# Shaping a nanobody against a Streptomyces anti-sigma factor antagonist

The starting design is a 119-residue nanobody that sits against a largely helical face of its target, an anti-sigma factor antagonist from Streptomyces. Every structure and binding effect described here is computed, and none is measured.

Target: MSDLTFTVEASPSGQCVLDVTGDLDLHTAHRLQHTLDGLAFAGGLVIDLSGVTYCDSTGLTALVGAYRRTQAEHTGFALCGTSQELTRIFQIVGIDQIVAMYDTADQASQALRDAAGRAR

Starting nanobody: QVQLQESGGGLVQAGGSLRLSCAASGSISSILNMGWYRQAPGKLRELVAAIFNDGFAMYADSVKGRFTISRDNAKNTVYLQMNSLKAEDTAVYYCNAVKATSRGLKKYWGQGTQVTVSS

Folding the sequences together gives this model.
Amino acid sequence: MSDLTFTVEASPSGQCVLDVTGDLDLHTAHRLQHTLDGLAFAGGLVIDLSGVTYCDSTGLTALVGAYRRTQAEHTGFALCGTSQELTRIFQIVGIDQIVAMYDTADQASQALRDAAGRAR
Amino acid sequence: QVQLQESGGGLVQAGGSLRLSCAASGSISSILNMGWYRQAPGKLRELVAAIFNDGFAMYADSVKGRFTISRDNAKNTVYLQMNSLKAEDTAVYYCNAVKATSRGLKKYWGQGTQVTVSS
């Protein structure tokens, strides 16, 4: 039975960190969209995928949707905690060459803070 | 099986424009995205642009603002409009499609088309 749950935290430097746990697939991907609709991420958005156990093409499209939203709002975006399998999927679609990916949320948050400082 | 046919490459002066086309045929119903990669001599193949079925486009930083990817769904064709071309854009350009299959995601490639930008 597919399920997907979320935890929202603010990093010390002001990024919104969204922890995603469970299956990100055709049955659950809409929950990611709805959760993002209720969030403020002016300091940048980090999606922590370390709890994701499965991701299909619908889940992937939802992650691209999150990236698109940050681009429309002119804010930073990063992923972290991707498994080897999920990283390979991103490489197949070419997302790894455009979206920054880090091992941990702390690394991702620091990178977005550093990038925002340079963009000023 | 997906077949990709590129066209539109050639020789162009710096500052000029080219438009590449890539028509997809065969088993195309579950294509997730299509796009363009390029490879210059001695370099790794790199992503230039990709477009998803809903029309969302992503670009490498090196081409943002100069290149535009678009899609004609009726013809299953993607286009790359390349403006303000530079010598650094010289490469073989490859069309790419990613298809969702029962065994996972699969990449398909065209044969490539040469783009040469003279200064």
């Amino acid at each position: 039975m597919s399920d997907l749950t979320f935890t929202v935290e603010a990093s010390p430097s002001g990024q919104c960190v969204l922890d995603v746990t469970g299956d990100l697939d055709l049955h659950t991907a809409h929950r990611l969209q709805h959760t993002l609709d209720g969030l403020a991420f002016a300091g940048g958005l980090v999606i922590d995928l370390s709890g994701v156990t499965y991701c299909d093409s619908t889940g992937l499209t939802a992650l691209v949707g999150a990236y698109r939203r940050t681009q429309a709002e002119h804010t930073g975006f990063a992923l972290c905690g991707t498994s080897q399998e999920l990283t390979r999927i991103f490489q197949i679609v070419g997302i790894d060459q455009i979206v920054a990916m880090y091992d941990t949320a702390d690394q991702a948050s620091q990178a977005l803070r550093d990038a925002a400082g340079r963009a000023r | 099986q997906v077949q990709l046919q590129e066209s539109g490459g050639g020789l162009v002066q710096a500052g000029g424009s080219l438009r590449l086309s890539c028509a997809a045929s065969g088993s195309i119903s579950s294509i997730l995205n299509m796009g363009w990669y390029r490879q210059a001599p001695g370099k790794l193949r790199e992503l230039v642009a990709a477009i998803f079925n809903d029309g969302f486009a992503m670009y490498a930083d090196s081409v943002k603002g100069r290149f535009t990817i678009s899609r004609d769904n009726a013809k299953n064709t993607v286009y790359l409009q390349m403006n303000s071309l530079k010598a650094e854009d010289t490469a073989v350009y490859y069309c790419n499609a990613v298809k969702a299959t029962s065994r996972g995601l699969k990449k398909y490639w065209g044969q490539g088309t040469q783009v040469t930008v003279s200064s």

Residues are numbered sequentially along each chain, without an antibody numbering scheme.

The binder's CDR2 spreads Phe52, Phe56 and Met58 across target Val64, Tyr67, Arg68 and Ile98, while its Asp54 forms a salt bridge with Arg68. Framework Leu47 lies against target Gly94, Gln97 and Ile98. From CDR3, Val98, Leu105 and Lys107 gather around target Ile92. In CDR1, Leu32 meets target Ser57, and Asn33 hydrogen-bonds to the backbone of target Val93.

Each round is compared with the reference, the best design so far.

## Round 1

What happens on changing alanine 100 to aspartate in CDR3?

Prediction: The modelled interface improves. Alanine only grazes target Ser57, whereas aspartate rests against it and forms a hydrogen bond, a natural pairing of carboxylate and hydroxyl. This design becomes the reference.

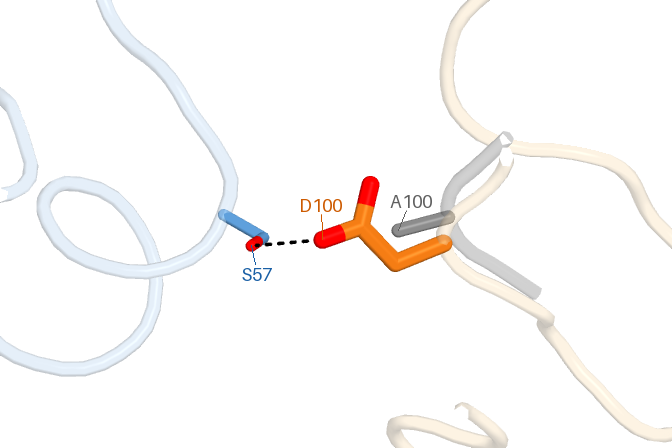
Alanine 100 to aspartate beside target Ser57, with the old side chain gray, the new one orange and target residues blue. Throughout, dashed lines are the polar contacts of just the one model drawn; the text follows the consensus of the predictions, so the two can differ.

## Round 2

How does lysine 107 to phenylalanine, also in CDR3, fare?

Prediction: The calculation strongly disfavors it. Lysine lies along target Ile92 and hydrogen-bonds to its backbone, but the variant cannot be placed reliably on the target. A rigid ring may fit poorly here.

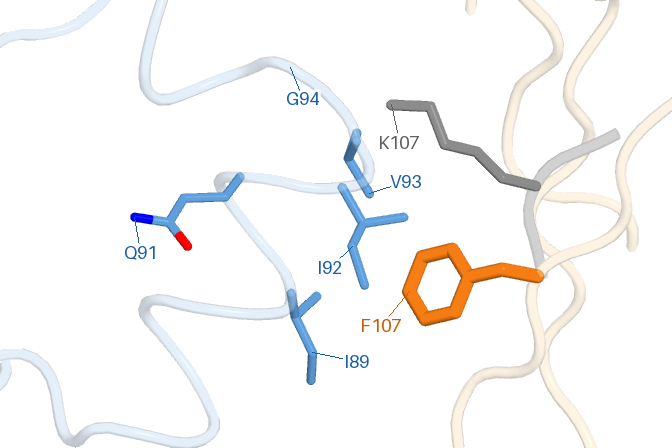
Lysine 107 to phenylalanine, near target Gln91, Ile92 and Val93.

## Round 3

Does tyrosine 59 to lysine in CDR2 make a difference?

Prediction: Computed affinity is essentially unchanged. Either side chain only brushes target Ile98, suggesting a peripheral position. The reference keeps tyrosine.

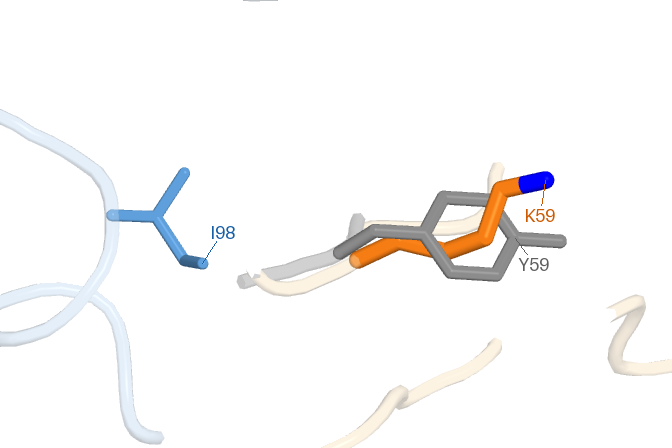
Tyrosine 59 to lysine, near target Ile98.

## Round 4

What follows from leucine 105 to alanine in CDR3?

Prediction: A large predicted loss. Both residues touch target Ile92, so the contacts alone do not explain it. Leucine may bury more nonpolar surface or support the loop's shape.

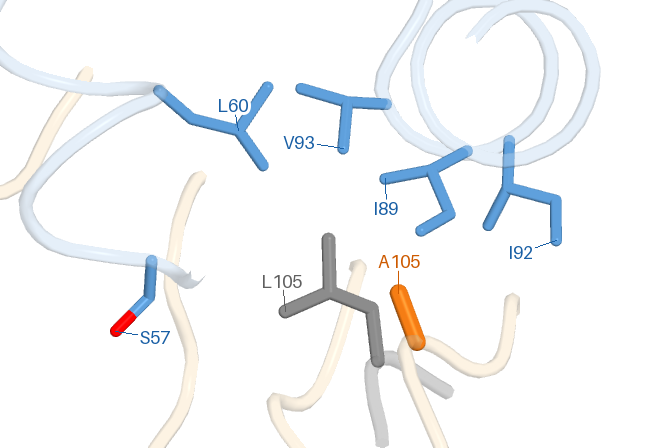
Leucine 105 to alanine, near target Leu60, Ile89 and Ile92.

## Round 5

What about leucine 32 to methionine, tyrosine 59 to arginine and aspartate 100 to phenylalanine together?

Prediction: The combination badly underperforms in silico. In the reference, binder Leu32 contacts target Val93, Tyr59 skims Ile98 and Asp100 bonds to Ser57. The variant has no dependable binding geometry. Phenylalanine cannot make aspartate's hydrogen bond, but no single change can be blamed.

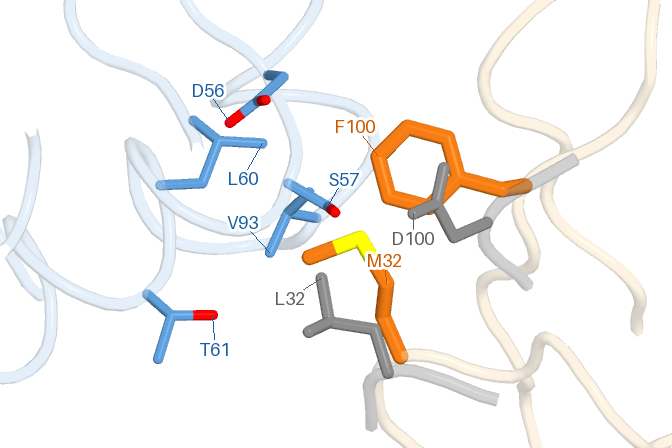
Leucine 32 to methionine and aspartate 100 to phenylalanine, near target Ser57, Leu60 and Val93.

## Round 6

Where does phenylalanine 52 to leucine in CDR2 lead?

Prediction: Predicted affinity decreases. The ring spans target Val64 and Val93, while leucine scarcely reaches Val64. The smaller side chain probably leaves this hydrophobic patch underfilled, and phenylalanine stays.

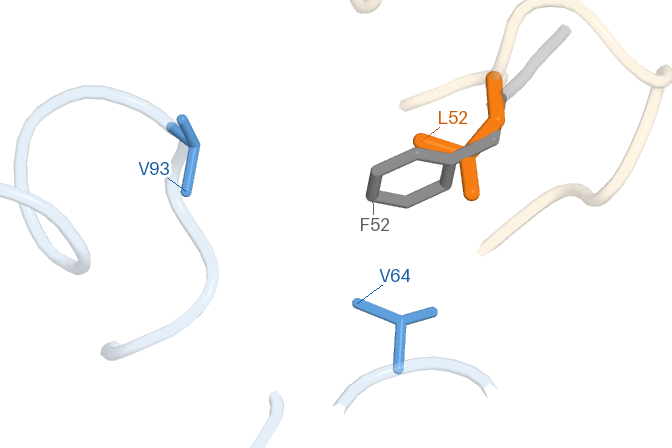
Phenylalanine 52 to leucine, beside target Val64 and Val93.

## Round 7

How does the calculation treat lysine 107 to tyrosine?

Prediction: The modelled interface deteriorates sharply. Lysine's contact with target Ile92 gives way to an uncertain placement of the whole nanobody. Adding a hydroxyl does not rescue the ring, which points to bulk or rigidity as the difficulty.

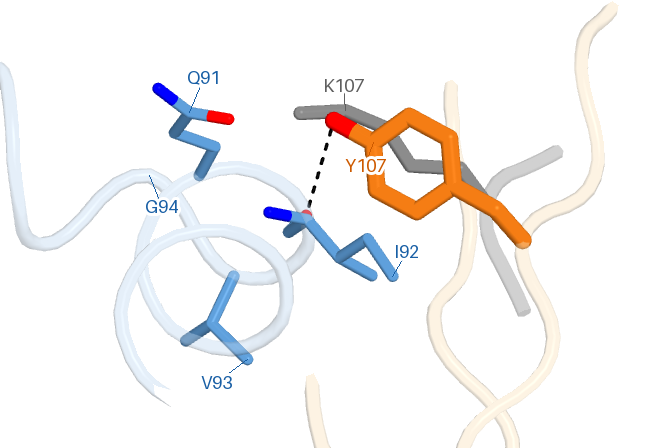
Lysine 107 to tyrosine, near target Gln91, Ile92 and Gly94.

## Round 8

What results from asparagine 33 to arginine, phenylalanine 56 to tyrosine and leucine 105 to glutamine, one in each CDR?

Prediction: The set is heavily disfavored by the calculation, and no trustworthy complex emerges. The original residues meet, respectively, the target's Val93 backbone, its Val64–Tyr67–Arg68 patch and its Ile92. Arginine and glutamine may be ill suited to hydrophobic neighbors, though their effects are not separated.

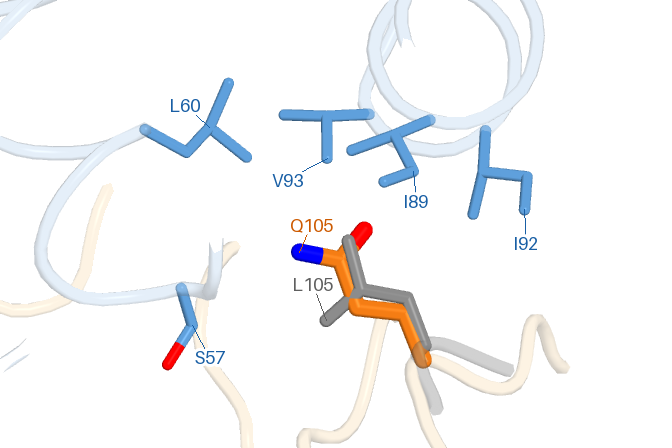
Leucine 105 to glutamine, with the variant laid onto the earlier design's pose near target Leu60, Ile89 and Ile92.

## Round 9

And phenylalanine 56 to tyrosine alone?

Prediction: There is no clear predicted gain or loss. Both rings lie against target Val64, Tyr67 and Arg68, so the hydroxyl seems tolerated. The previous round's loss therefore probably involves its other changes. The reference keeps phenylalanine.

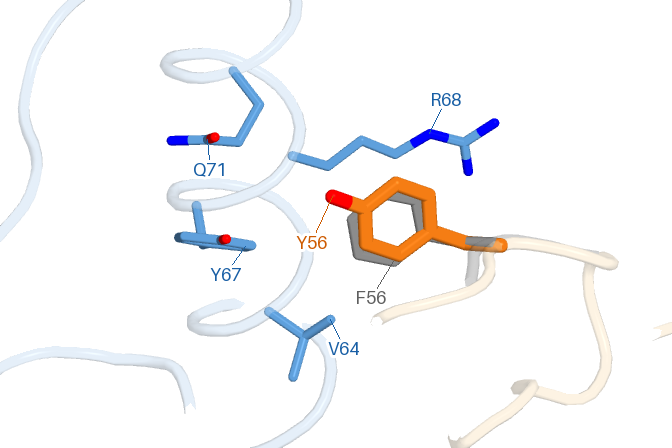
Phenylalanine 56 to tyrosine, beside target Val64, Tyr67 and Arg68.

## Round 10

What does reversing a charge do, with lysine 107 to glutamate?

Prediction: Predicted affinity increases. Yet glutamate gives up the backbone hydrogen bond and hardly meets target Ile92, and binder Leu105 also loses touch with that residue. The contacts do not account for the gain, although shedding positive charge might help. Glu107 joins Asp100 in the new reference.

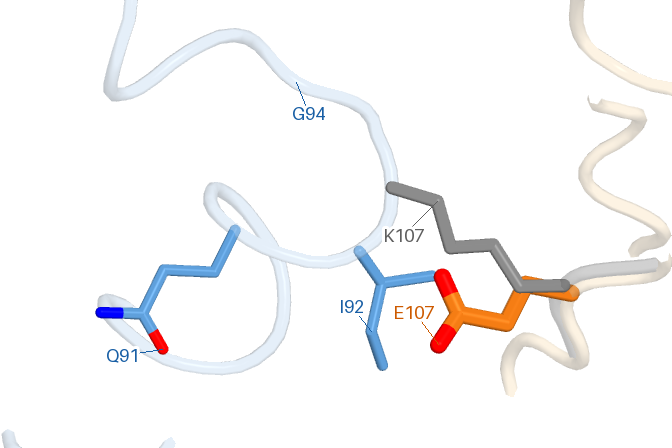
Lysine 107 to glutamate, near target Gln91, Ile92 and Gly94.

## Round 11

How does phenylalanine 56 to leucine compare?

Prediction: It underperforms in silico. Leucine retains target Val64 and Arg68 but loses Tyr67. Nearby, the binder's Asp54 salt bridge disappears, Phe52 leaves target Val93, and Met58 shifts from target Tyr67 to Val64.

New hydrogen bonds, from the backbone of binder Ala57 to target Arg68 and from binder Lys64 to target Tyr67, evidently fail to compensate. Since tyrosine is tolerated, an aromatic ring at 56 probably organizes this region.

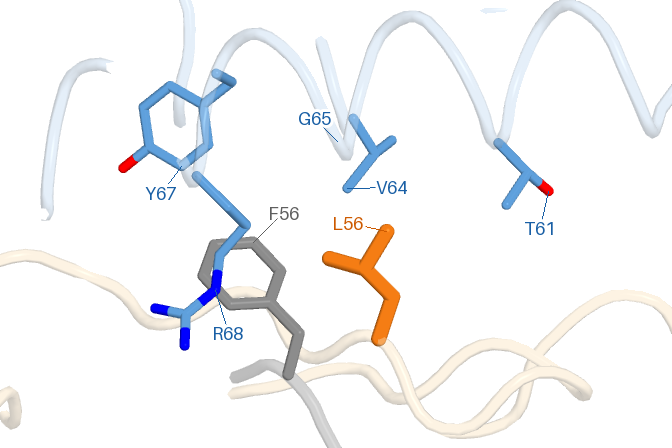
Phenylalanine 56 to leucine, beside target Val64, Tyr67 and Arg68.

## Round 12

What comes of combining asparagine 33 to isoleucine, phenylalanine 52 to leucine and valine 98 to methionine?

Prediction: The predicted loss is severe, and the binder's position becomes uncertain. All three original residues contact target Val93, so the changes rework one shared surface. Leu52 is already disfavored alone in an earlier reference, but the other changes may contribute.

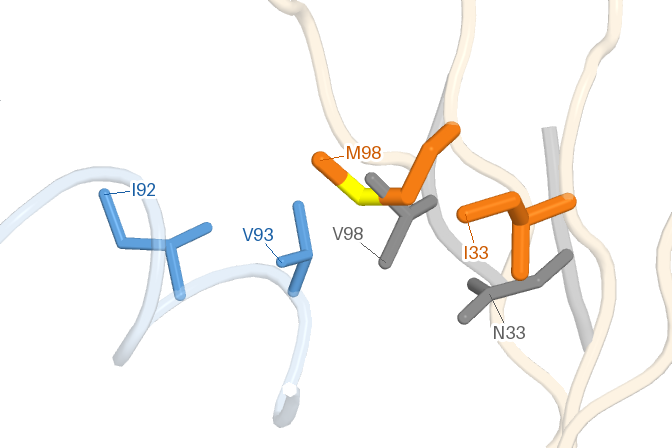
Valine 98 to methionine and asparagine 33 to isoleucine, near target Ile92 and Val93.

## Round 13

What is the effect of valine 98 to tyrosine in CDR3?

Prediction: It is strongly disfavored by the calculation. The binder's compact valine nestles against target Ile92 and Val93, whereas the tyrosine variant finds no convincing placement. There is probably too little room for the ring.

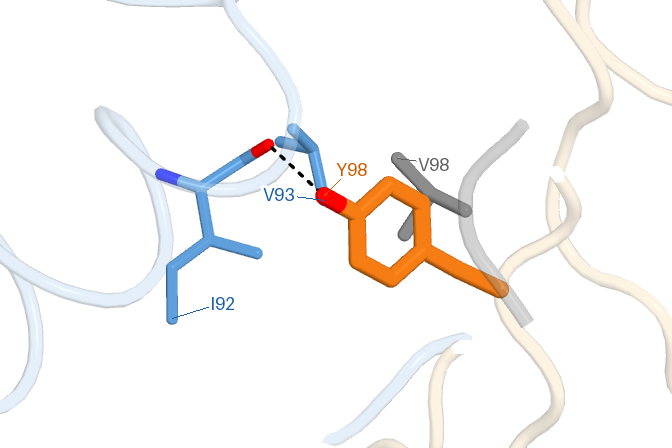
Valine 98 to tyrosine, near target Ile92 and Val93.

## Round 14

How does phenylalanine 52 to leucine behave now that the reference carries Glu107?

Prediction: Computed affinity decreases steeply. Leucine lies against target Val64 but again misses Val93. The direction matches round 6, reinforcing the case for the ring, though the contacts do not explain the larger penalty.

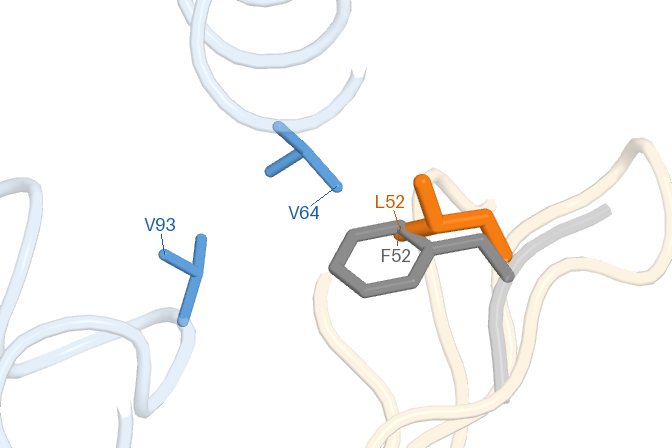
Phenylalanine 52 to leucine, with target Val64 and Val93.

## Round 15

What happens with asparagine 33 to leucine in CDR1, plus serine 102 to glycine and glutamate 107 to serine in CDR3?

Prediction: The combination outperforms the reference in silico and replaces it. Binder Leu33 trades a backbone hydrogen bond for nonpolar contact with target Val93, while Ser107 restores a hydrogen bond to the backbone of target Ile92. Position 102 has no consistent target contact before or after.

Binder Phe52 loses touch with Val93, so reaching that residue cannot be the ring's whole value. The new contacts make chemical sense, but credit belongs to the changes as a group.

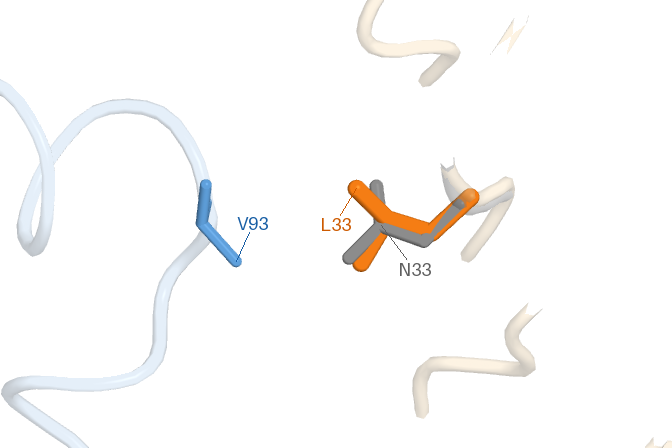
Asparagine 33 to leucine, beside target Val93.

## Round 16

What does leucine 33 to phenylalanine do?

Prediction: The modelled interface deteriorates greatly. Phenylalanine still meets target Val93, but binder Val98 loses contact with target Ile92. The larger ring may prop the neighboring surfaces apart, and leucine stays.

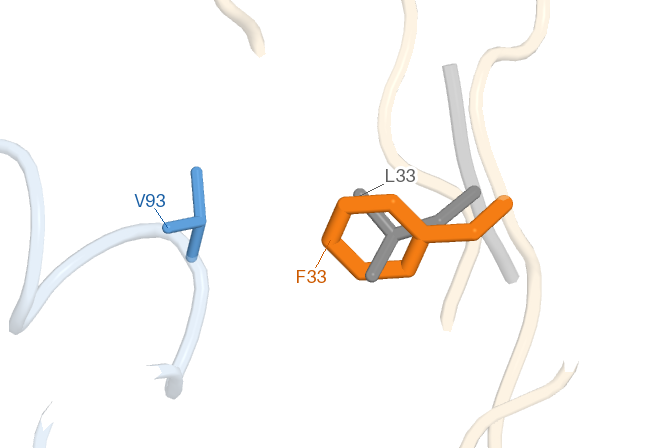
Leucine 33 to phenylalanine, beside target Val93.

## What this target wants from a binder

The best design comes from round 15. It differs from the start at Leu33, Asp100, Gly102 and Ser107, and shows a large predicted gain with a confidently modelled interface.

Final nanobody: QVQLQESGGGLVQAGGSLRLSCAASGSISSILLMGWYRQAPGKLRELVAAIFNDGFAMYADSVKGRFTISRDNAKNTVYLQMNSLKAEDTAVYYCNAVKDTGRGLKSYWGQGTQVTVSS

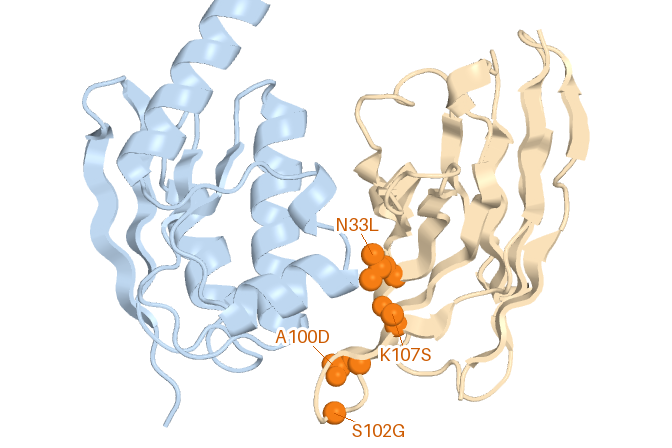
The whole final complex, with the target pale blue, the binder pale orange and side chains that differ from the start as orange spheres.

Around target Val64, Tyr67 and Arg68, the predictions favor aromatic rings over leucine: phenylalanine at binder position 52, and phenylalanine or tyrosine at 56. Binder Leu47, Asp54 and Met58 also carry the interface, although no round tests alternatives.

Around target Ile92 and Val93, they favor aliphatic side chains of modest size: binder Val98, Leu105 and, as part of a combination, Leu33. Aspartate at 100 supplies a polar partner for target Ser57. At 107, glutamate is favored over lysine, and serine appears in the best combination.

The calculations argue against aromatic rings at binder positions 33, 98 and 107, and against trimming Leu105 to alanine.